Designing a minibinder against an actinomycete MORN repeat protein, one step at a time

The target is a MORN repeat protein from Actinomycetes, possibly one domain of a longer chain. The binder is a 63-residue minibinder. Every structure and binding effect described here is a computer prediction, not a bench measurement.

Target sequence: MDDPEADATGPDGLMYYRGELFTGEMVELYDDGTLFTLTTYVDGMEDGPSQGFYADGTPQSDGRAARNRAIGEWREWYPDGTVKQIDVYDDTGRLRARRKWDAAGTLIQDVTQ

Starting binder sequence: MKKKKLILRVLGSKLSDPPYIGEPITIRFINKDGTETTIKATVLKVEFDEDGNYIYTEVEEDN

Here is the predicted structure of the unmutated complex.
Amino acid sequence: MDDPEADATGPDGLMYYRGELFTGEMVELYDDGTLFTLTTYVDGMEDGPSQGFYADGTPQSDGRAARNRAIGEWREWYPDGTVKQIDVYDDTGRLRARRKWDAAGTLIQDVTQ
Amino acid sequence: MKKKKLILRVLGSKLSDPPYIGEPITIRFINKDGTETTIKATVLKVEFDEDGNYIYTEVEEDN
């Protein structure tokens, strides 16, 4: 008999739209109406592209999810467009590598697991 | 404080019925720790995708 704490509803997030599991894209906006984030869902779980933007429209983050887990390469940028962080996730959402740079472009972290 | 607006591009085949302008709706998240976050909002615009099966809904958070 399975542990009740292993229930799928407990550890994984779910998104409902008008009482139904959401499939589609949710776009959040800055106060002035410009694009802040785009998040993709399938059956209430994050699944597909995920993007974030600074208020001037330049990219802030970019990645993909599968069933609420980050997969593949996730990137973040500073406002001037220089890279801030690159994370690499395996197919189960486990972080396998991280590189980080400061705002001057100096590599400040480089870890592989 | 400013009212938050959201745009939802919803696959229509996943809805029991289409949204309508003025409709009070909820967007509910069940977080990984079991807590819930609910956004109550009002539909401001509804547009149907001409070539696809998506419904674009602009909503404004109530508060």
């Amino acid at each position: 008999m399975d542990d009740p704490e292993a229930d799928a509803t407990g550890p994984d997030g779910l998104m409902y739209y008008r009482g139904e599991l959401f499939t589609g894209e949710m776009v959040e906006l800055y106060d002035d109406g410009t694009l802040f984030t785009l998040t993709t869902y399938v059956d209430g779980m994050e699944d597909g592209p995920s993007q974030g933007f600074y208020a001037d429209g330049t990219p802030q983050s970019d990645g993909r999810a599968a069933r609420n887990r980050a997969i593949g390469e996730w990137r973040e940028w500073y406002p001037d467009g220089t890279v801030k962080q690159i994370d690499v996730y395996d197919d189960t959402g486990r972080l396998r590598a991280r590189r980080k740079w400061d705002a001057a472009g100096t590599l400040i972290q480089d870890v592989t697991q | 404080m400013k009212k938050k607006k959201l745009i939802l591009r919803v696959l229509g085949s996943k809805l029991s019925d289409p949204p309508y302008i003025g409709e009070p709706i909820t967007i509910r998240f069940i977080n990984k720790d079991g807590t819930e976050t609910t956004i109550k909002a009002t539909v401001l615009k509804v547009e149907f995708d001409e070539d696809g099966n998506y419904i674009y809904t602009e909503v404004e958070e109530d508060n």

In the starting model, two binder strands do most of the work. Strand 1 lies along the target's 23–29 stretch: the binder's I7, R9 and L11 form backbone hydrogen bonds with the target's V27, E25 and T23. Strand 2 runs beside the target's 14–18 stretch, where T26, R28 and I30 pair with R18, Y16 and L14. Between the strands, L8, V10 and F29 cover a greasy patch made of the target's M15, Y17, F22 and M26. Charges frame this core: the binder's K4 faces E28, R9 faces E25, K14 faces D43, and both D17 and E23 face R18.

Each step below makes one or more edits to the best design so far, the incumbent. An edit set that improves on the incumbent replaces it; otherwise the incumbent stays.

1. What happens when K14G/P19E/Y56K change two loop positions and one on strand 4? Result: the set is expected to hurt binding badly, and the incumbent stays. The old K14 touches the target's T23 and forms a salt bridge with D43, P19 rests against R18, and Y56 has no steady target contact. The variant has no reliable modelled pose, so its new contacts can't be read. Glycine has no side chain to replace the lysine's charge opposite D43, which may be part of the loss.

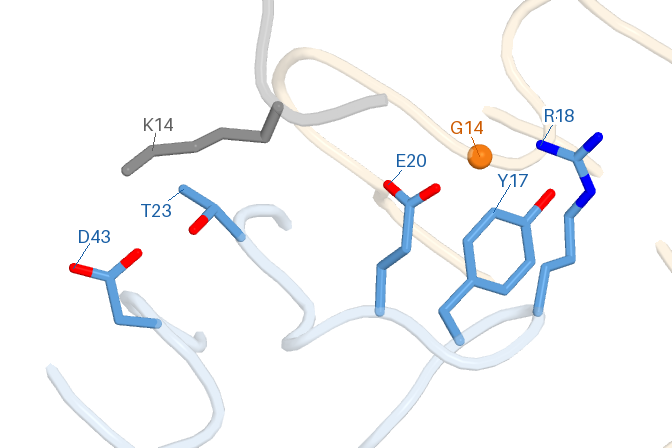
The K14G edit laid onto the earlier design's pose, old side chain gray and new one orange, with target residues Y17, R18, E20, T23 and D43 in blue. Each close-up shows one of several predicted models, with close polar atoms joined by dashes; the text goes by what most predictions agree on, which may be fewer bonds.

2. Can strand 1 take polar side chains at two positions, with L6E/L11H? Result: no, this pair is expected to hurt a great deal, so the incumbent holds. L6 lies against the target's E28, while L11 pairs with T23 through its backbone and also covers it. Neither new residue can be placed with confidence. A likely contributor is charge: E6 would put a negative group near the negative E28.

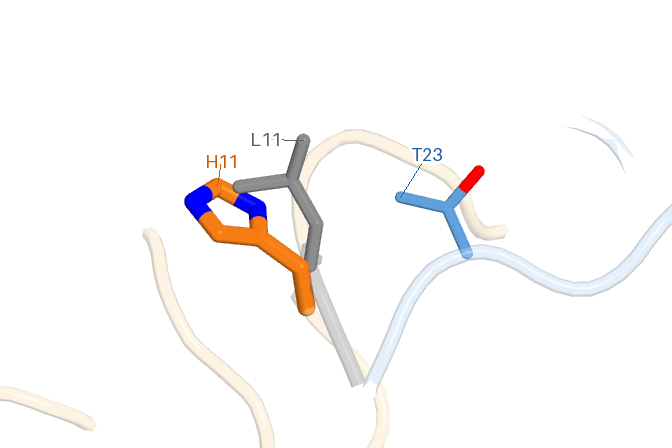
The L11H edit beside target residue T23.

3. How does the starting design respond to L6Y/D17S/R28K, spread over strand 1, a loop and strand 2? Result: the trio is expected to help, and it becomes the new incumbent. Y6 now reaches the target's M26 as well as E28. S17 keeps the backbone hydrogen bond to R18 and swaps the old salt bridge for a hydrogen bond. K28 keeps both the backbone pairing and the contact with Y16. Nearby, I7 settles on V27 and I27 on M26, while K2 leaves D31 and K4 keeps only its salt bridge with E28. The larger, aromatic Y6 may explain some of the gain, but the three edits are not separated.

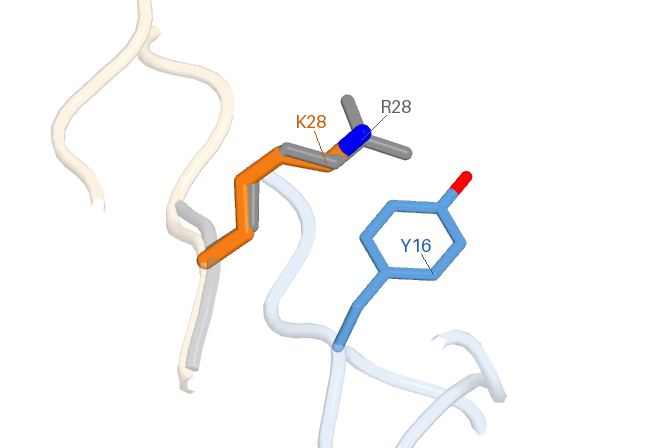
The R28K edit beside target residue Y16.

4. Is there room for bigger aromatics in the core, with L8F on strand 1 and I27W on strand 2? Result: apparently not; the pair is expected to hurt severely, and the incumbent remains. F8 keeps the target's F22 and M26 but loses Y17. W27 holds M26 and adds M15. Elsewhere, K2 regains D31 and I7 reaches L29, but L11 loses all contact with T23 and K14 loses its salt bridge with D43. The added bulk may be disturbing strand 1, though either edit could be responsible.

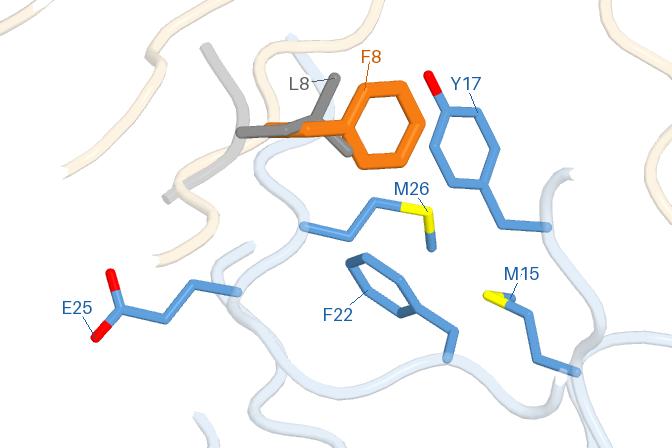
The L8F edit among target residues M15, Y17, F22, E25 and M26.

5. What do L11V on strand 1 and E23R on strand 2 do together? Result: they are expected to hurt binding strongly, leaving the incumbent in place. L11 had its backbone pairing and side-chain contact with the target's T23, and E23 had a salt bridge with R18. The variant's pose is too uncertain to show what replaces them. R23 would set one positive charge against another at R18, a plausible reason for at least part of the drop.

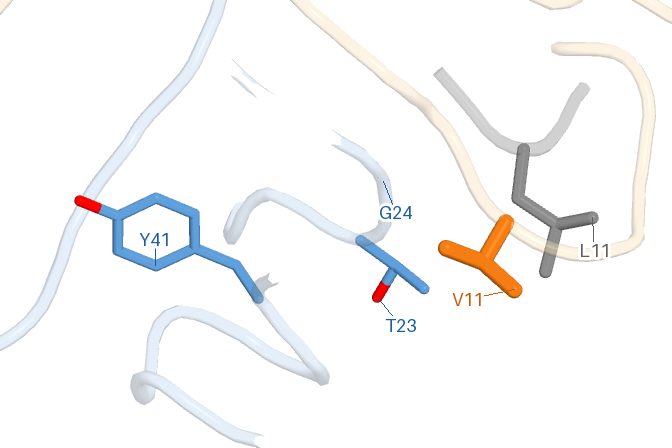
The L11V edit laid onto the earlier design's pose, near target residues T23, G24 and Y41.

6. Do I25V on strand 2 and K32L in the loop after it change the picture? Result: yes, the pair is expected to help, and the incumbent now carries both edits. V25 touches the target's Y17 and R18 just as I25 did, and L32 still sits on D12, as K32 did. The contacts on Y17 are reshuffled: I27 and V59 gain it, while V10 and L15 let it go. None of this clearly explains the gain, particularly as K32L gives up a positive charge near the negative D12.

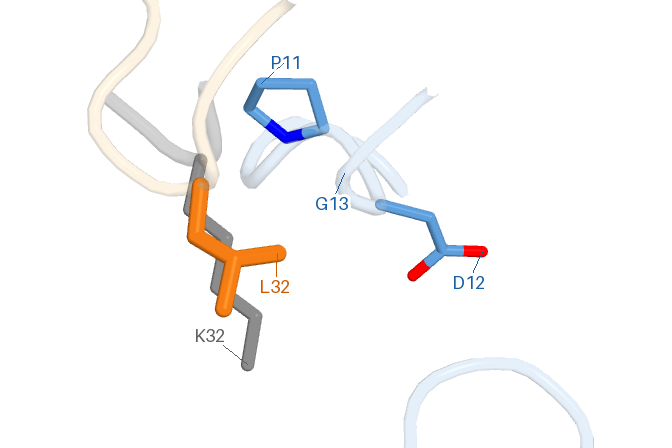
The K32L edit beside target residues P11, D12 and G13.

7. What if strand 2 takes a charge and a trim side by side, with F29K/I30V? Result: the pair is expected to do great harm, and the incumbent stands. F29 covers the target's M15 and M26; K29 keeps only M15. V30 retains both the backbone pairing with L14 and the contact with Y16. K2 gains D31 and V10 gains Y17, without making up the difference. A charged lysine is probably a poor substitute for an aromatic ring beside two methionines.

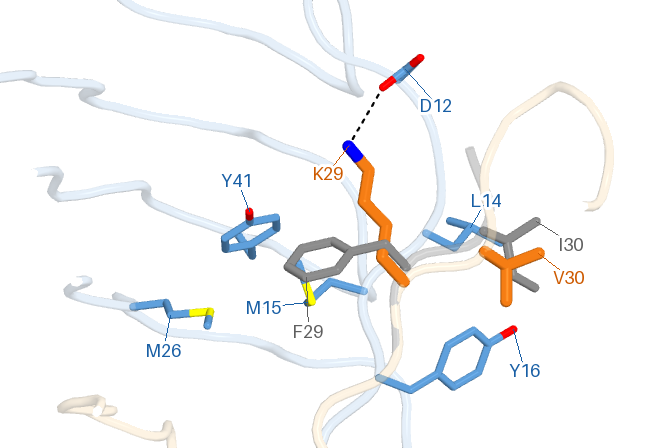
The I30V and F29K edits among target residues D12, L14, M15, Y16, M26 and Y41.

8. Does adding T37R on strand 3 alter that result, as F29K/I30V/T37R? Result: not noticeably; the trio is still expected to hurt a lot, and the incumbent is unchanged. K29 again holds the target's M15 and loses M26. V30 keeps its backbone bond with L14 but this time loses Y16. Position 37 has no steady target contact before or after. I27 and V59 also come away from Y17. The loss of greasy contact around F29 remains the likeliest explanation.

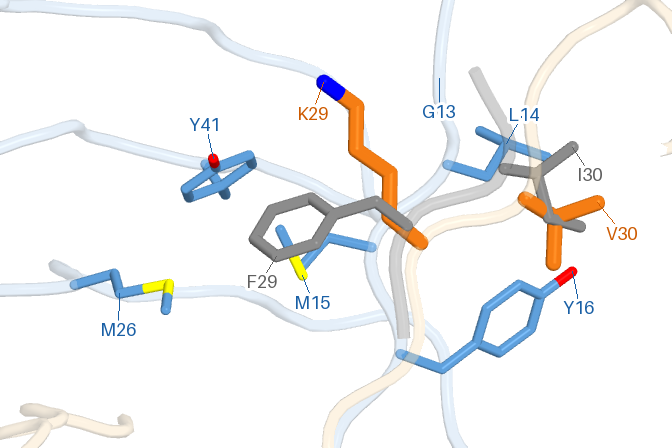
The I30V and F29K edits, from the set that includes T37R, with target residues G13, L14, M15, Y16, M26 and Y41.

9. How does F29K fare alongside V10A on strand 1 and P18M in the loop? Result: V10A/P18M/F29K is expected to hurt, though less drastically, and the incumbent stays. V10 covers the target's F22, whereas A10 only grazes F22, T23 and G24. M18 brushes R18 about as lightly as P18 did. K29 has slight contact with L14 and M15, and M26 is lost. K2 gains a salt bridge with D31, but S16 loses its backbone bond to E20, and T57 and V59 both lose Y17. Swapping the aromatic F29 for a charged residue again seems a likely factor.

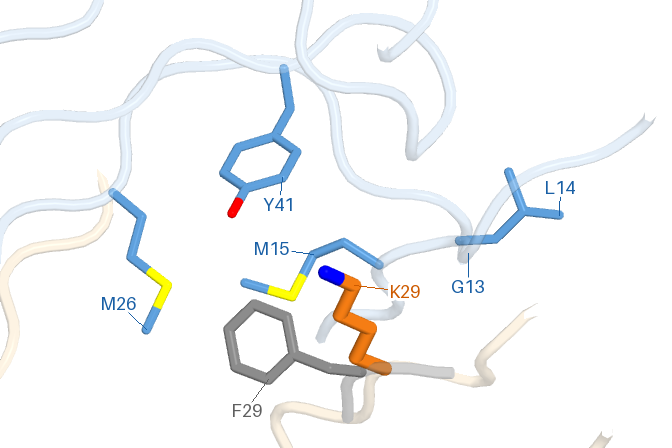
The F29K edit among target residues G13, L14, M15, M26 and Y41.

10. What do two small trims do, V10A on strand 1 and I30V on strand 2? Result: very little; the pair is expected to leave binding about where it was, so the incumbent is kept. A10 touches the target's F22 and T23 only lightly, where V10 covered F22 properly. V30 keeps its backbone pairing with L14 and its contact with Y16. I27 picks up M15 as V59 drops Y17. Both new side chains are smaller but still nonpolar, which may be why the change is so mild.

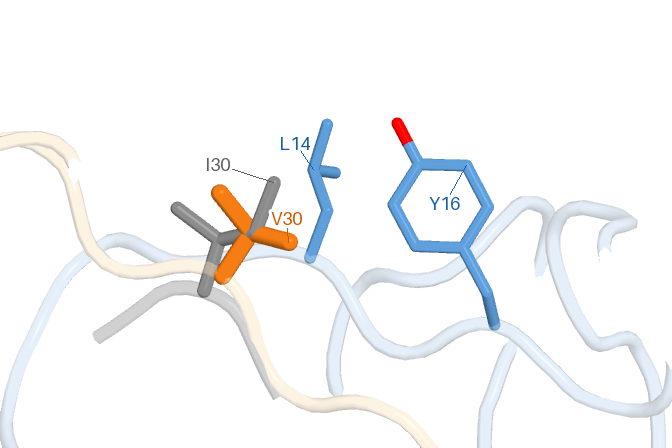
The I30V edit beside target residues L14 and Y16.

11. What follows from K4H/Y6L/I7Q, three neighbors at the start of strand 1? Result: the set is expected to hurt badly, and the incumbent holds. The whole pose shifts. K4 had a salt bridge with the target's E28; H4 lands on Y30 and F36 instead. L6 keeps M26 but loses E28, and Q7 keeps its backbone bond with V27 without the side-chain contact. S17 loses one hydrogen bond to R18, and I27 and T57 both lose Y17. Losing the lysine's charge opposite E28 may matter here, but the three edits can't be told apart.

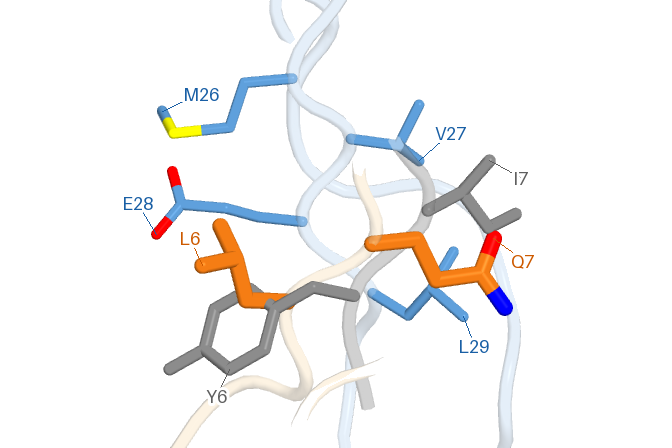
The I7Q and Y6L edits beside target residues M26, V27, E28 and L29.

12. Can strand 1 accept a proline, in L11P/F29K? Result: the pair is expected to hurt severely, so the incumbent remains. P11 loses the backbone pairing with the target's T23 and makes only faint contact with T23 and G24. K29 keeps M15 but not M26. The damage spreads: K14 loses D43, S16 loses its backbone bond to E20, and T57 loses Y17. Proline generally suits a paired strand poorly, which fits the missing pairing.

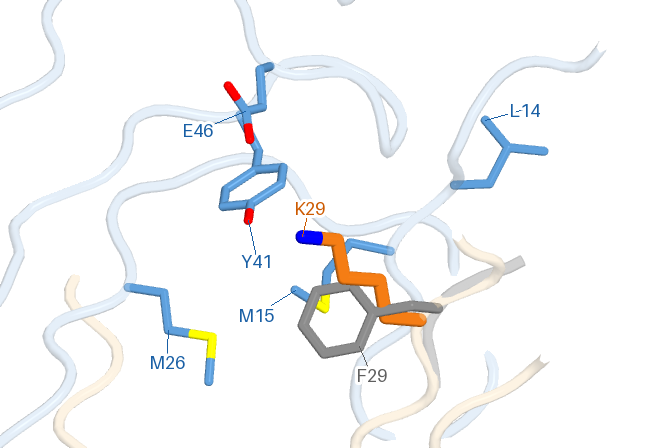
The F29K edit among target residues L14, M15, M26, Y41 and E46.

13. And the same proline with F29 intact, as L11P/T37R? Result: this too is expected to hurt a great deal, and the incumbent stays. P11 again gives up its pairing with the target's T23, and R37 reaches nothing steadily, just like T37. K5 gains a backbone bond with L29 and I27 gains M15, but K14 loses D43 and S16 loses both of its hydrogen bonds to E20. With position 37 away from the interface, the proline is the likelier cause.

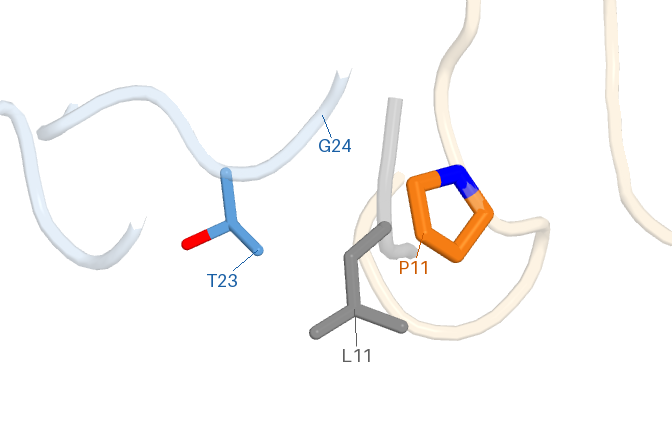
The L11P edit beside target residues T23 and G24.

14. What about I7W/E23R/V59L, one edit on each of strands 1, 2 and 4? Result: the trio is expected to hurt strongly, leaving the incumbent as it was. I7 pairs with and covers the target's V27, E23 forms a salt bridge with R18, and V59 sits on Y17. No trustworthy pose shows what the new residues do. R23 would again face R18 with a matching positive charge, which may contribute.

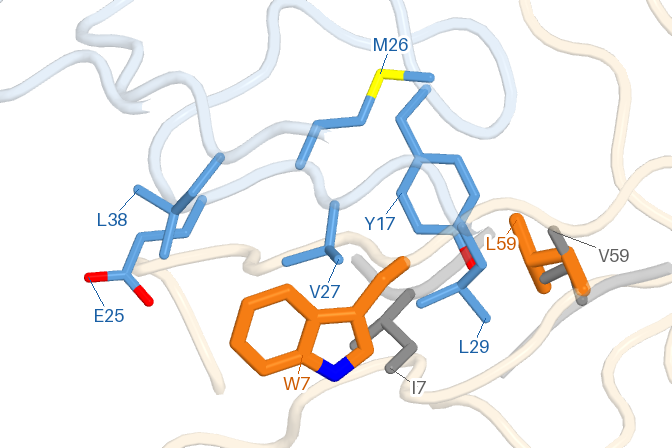
The I7W and V59L edits laid onto the earlier design's pose, with target residues Y17, E25, M26, V27, L29 and L38.

15. Will the core accept small polar residues, with L8S on strand 1 and I30T on strand 2? Result: the pair is expected to hurt badly, and the incumbent is kept. S8 still touches the target's F22 and M26 but loses Y17. T30 gives up its backbone pairing with L14 and its contact with Y16; its side chain instead bonds to the backbone of D12, and it rests on G13. L15 gains Y17 and E23 gains closer contact with R18, while I7, L11 and F29 lose V27, T23 and M26. Serine is probably too small and polar to replace leucine here.

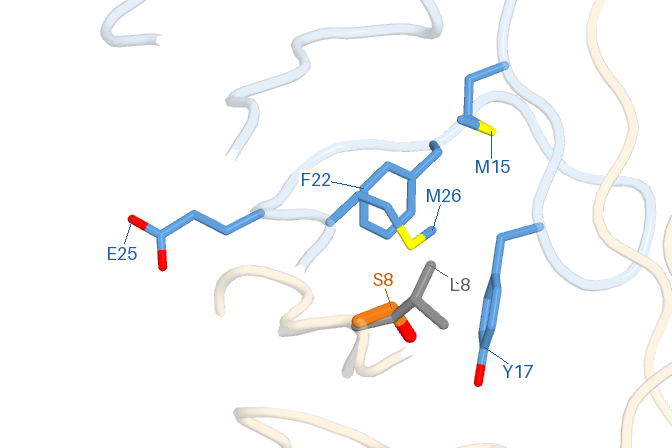
The L8S edit among target residues M15, Y17, F22, E25 and M26.

16. How do Y6W/E23A/K28D do, with one edit on strand 1 and two on strand 2? Result: they are expected to hurt greatly, so the incumbent stands. Y6 touches the target's M26 and E28, E23 bridges to R18, and K28 pairs with and covers Y16. The new pose is too unsure to trace their replacements. Alanine has no charge to offer R18, a reasonable partial explanation.

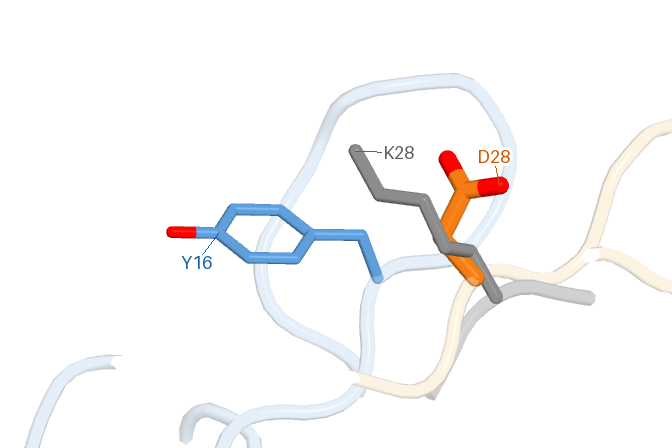
The K28D edit beside target residue Y16.

17. What does I30V do when paired with T37R? Result: the pair is expected to hurt somewhat, and the incumbent stays. V30 keeps both the backbone bond with the target's L14 and the contact with Y16, and R37 stays clear of the target. I27 gains M15 while V59 loses Y17. The same two shifts accompany the near-neutral result of step 10, so the contacts don't explain this drop.

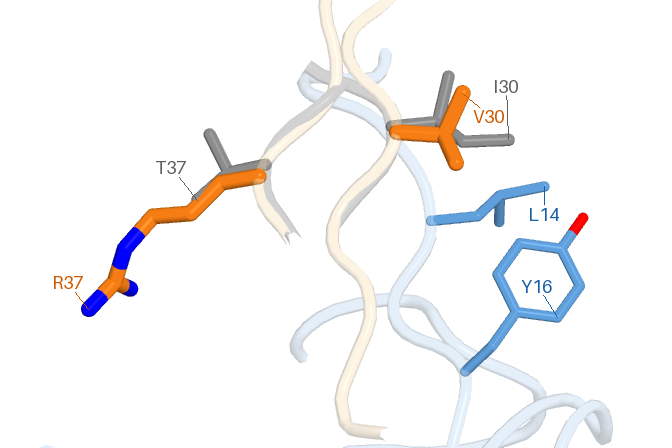
The I30V and T37R edits, with target residues L14 and Y16.

18. Can the loop after strand 1 be rebuilt with K14R/S16P? Result: the pair is expected to hurt severely, and the incumbent holds. R14 does everything K14 did, touching the target's T23 and bridging to D43, and adds a hydrogen bond to T23. P16 still touches E20 but loses both hydrogen bonds to it, and V59 loses Y17. Proline's side chain has no polar group to offer E20, which makes S16P the likelier culprit.

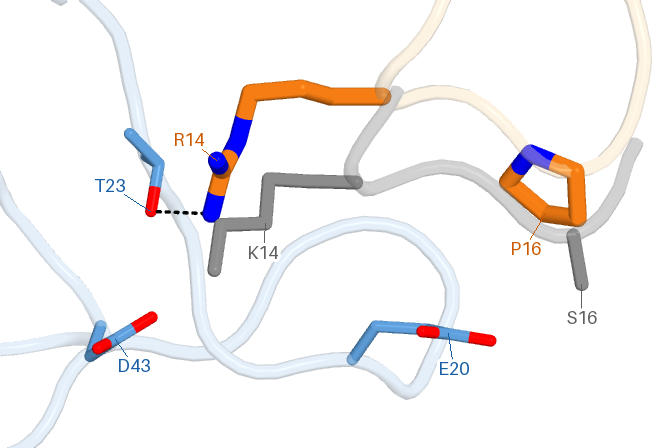
The K14R and S16P edits beside target residues E20, T23 and D43.

19. Finally, what does I30V do next to K3P, near the start of the chain? Result: the pair is expected to hurt, and the incumbent is unchanged. Position 3 has no steady target contact with either residue. V30 again keeps the target's L14 and Y16. The one listed loss is I7's contact with V27, which is thin evidence for a cause.

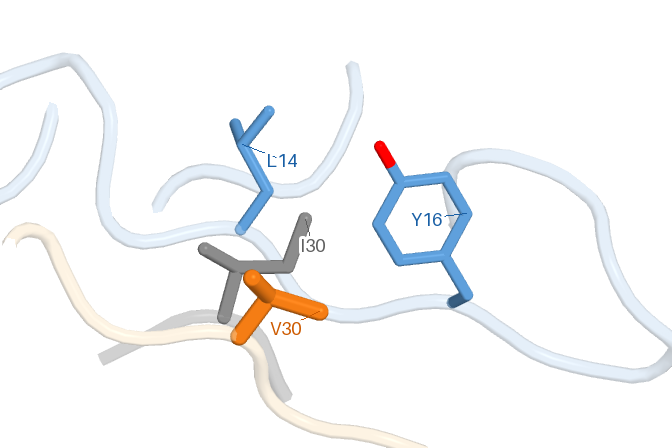
The I30V edit beside target residues L14 and Y16.

The best design overall is therefore the incumbent from step 6, the start plus L6Y/D17S/R28K and I25V/K32L. It is expected to bind far better than the starting design.

Final binder sequence: MKKKKYILRVLGSKLSSPPYIGEPVTIKFINLDGTETTIKATVLKVEFDEDGNYIYTEVEEDN

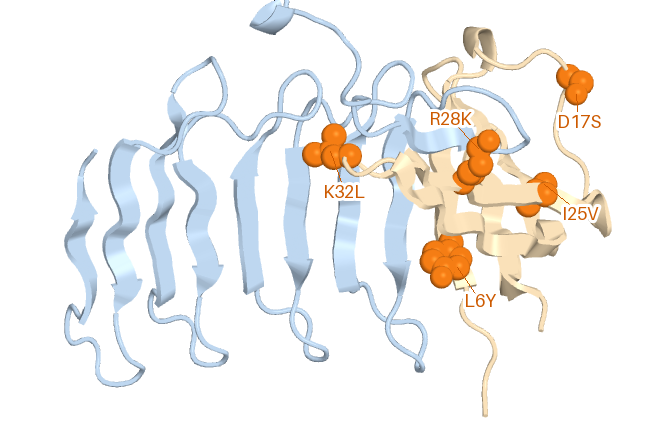
The whole final complex, target pale blue and binder pale orange, with the side chains that differ from the start shown as orange spheres.

What this target wants from a binder

The predictions favor two well-paired strands with a greasy center and matched charges around it. On strand 1, I7, R9 and L11 pair with the target's V27, E25 and T23. L11 looks the least forgiving: histidine, valine and proline all appear only in sets with large predicted losses, though always with another edit. On strand 2, T26, K28 and I30 pair with R18, Y16 and L14. Valine at 30 keeps those contacts, yet its sets range from neutral to strongly harmful, so isoleucine is the safer choice.

The center, formed by the target's M15, Y17, F22 and M26, favors nonpolar side chains of the right size. Leucine at 8 is preferred over phenylalanine or serine in the sets tried, and every set with lysine in place of F29 is predicted to lose. V10 seems more tolerant, since trimming it to alanine alongside I30V costs almost nothing. Tyrosine at 6 belongs to a set that helps, but its own share is unknown.

Around the edge, the predictions favor a negative residue at 23 facing the target's R18, and positive ones at 4 and 14 facing E28 and D43. S16, with its hydrogen bonds to E20, is best left alone. What to avoid is proline in the paired strand or at 16, like charges face to face, and extra bulk in the core. Because nearly all of these edits came in groups, these are leanings to test one at a time, not settled rules.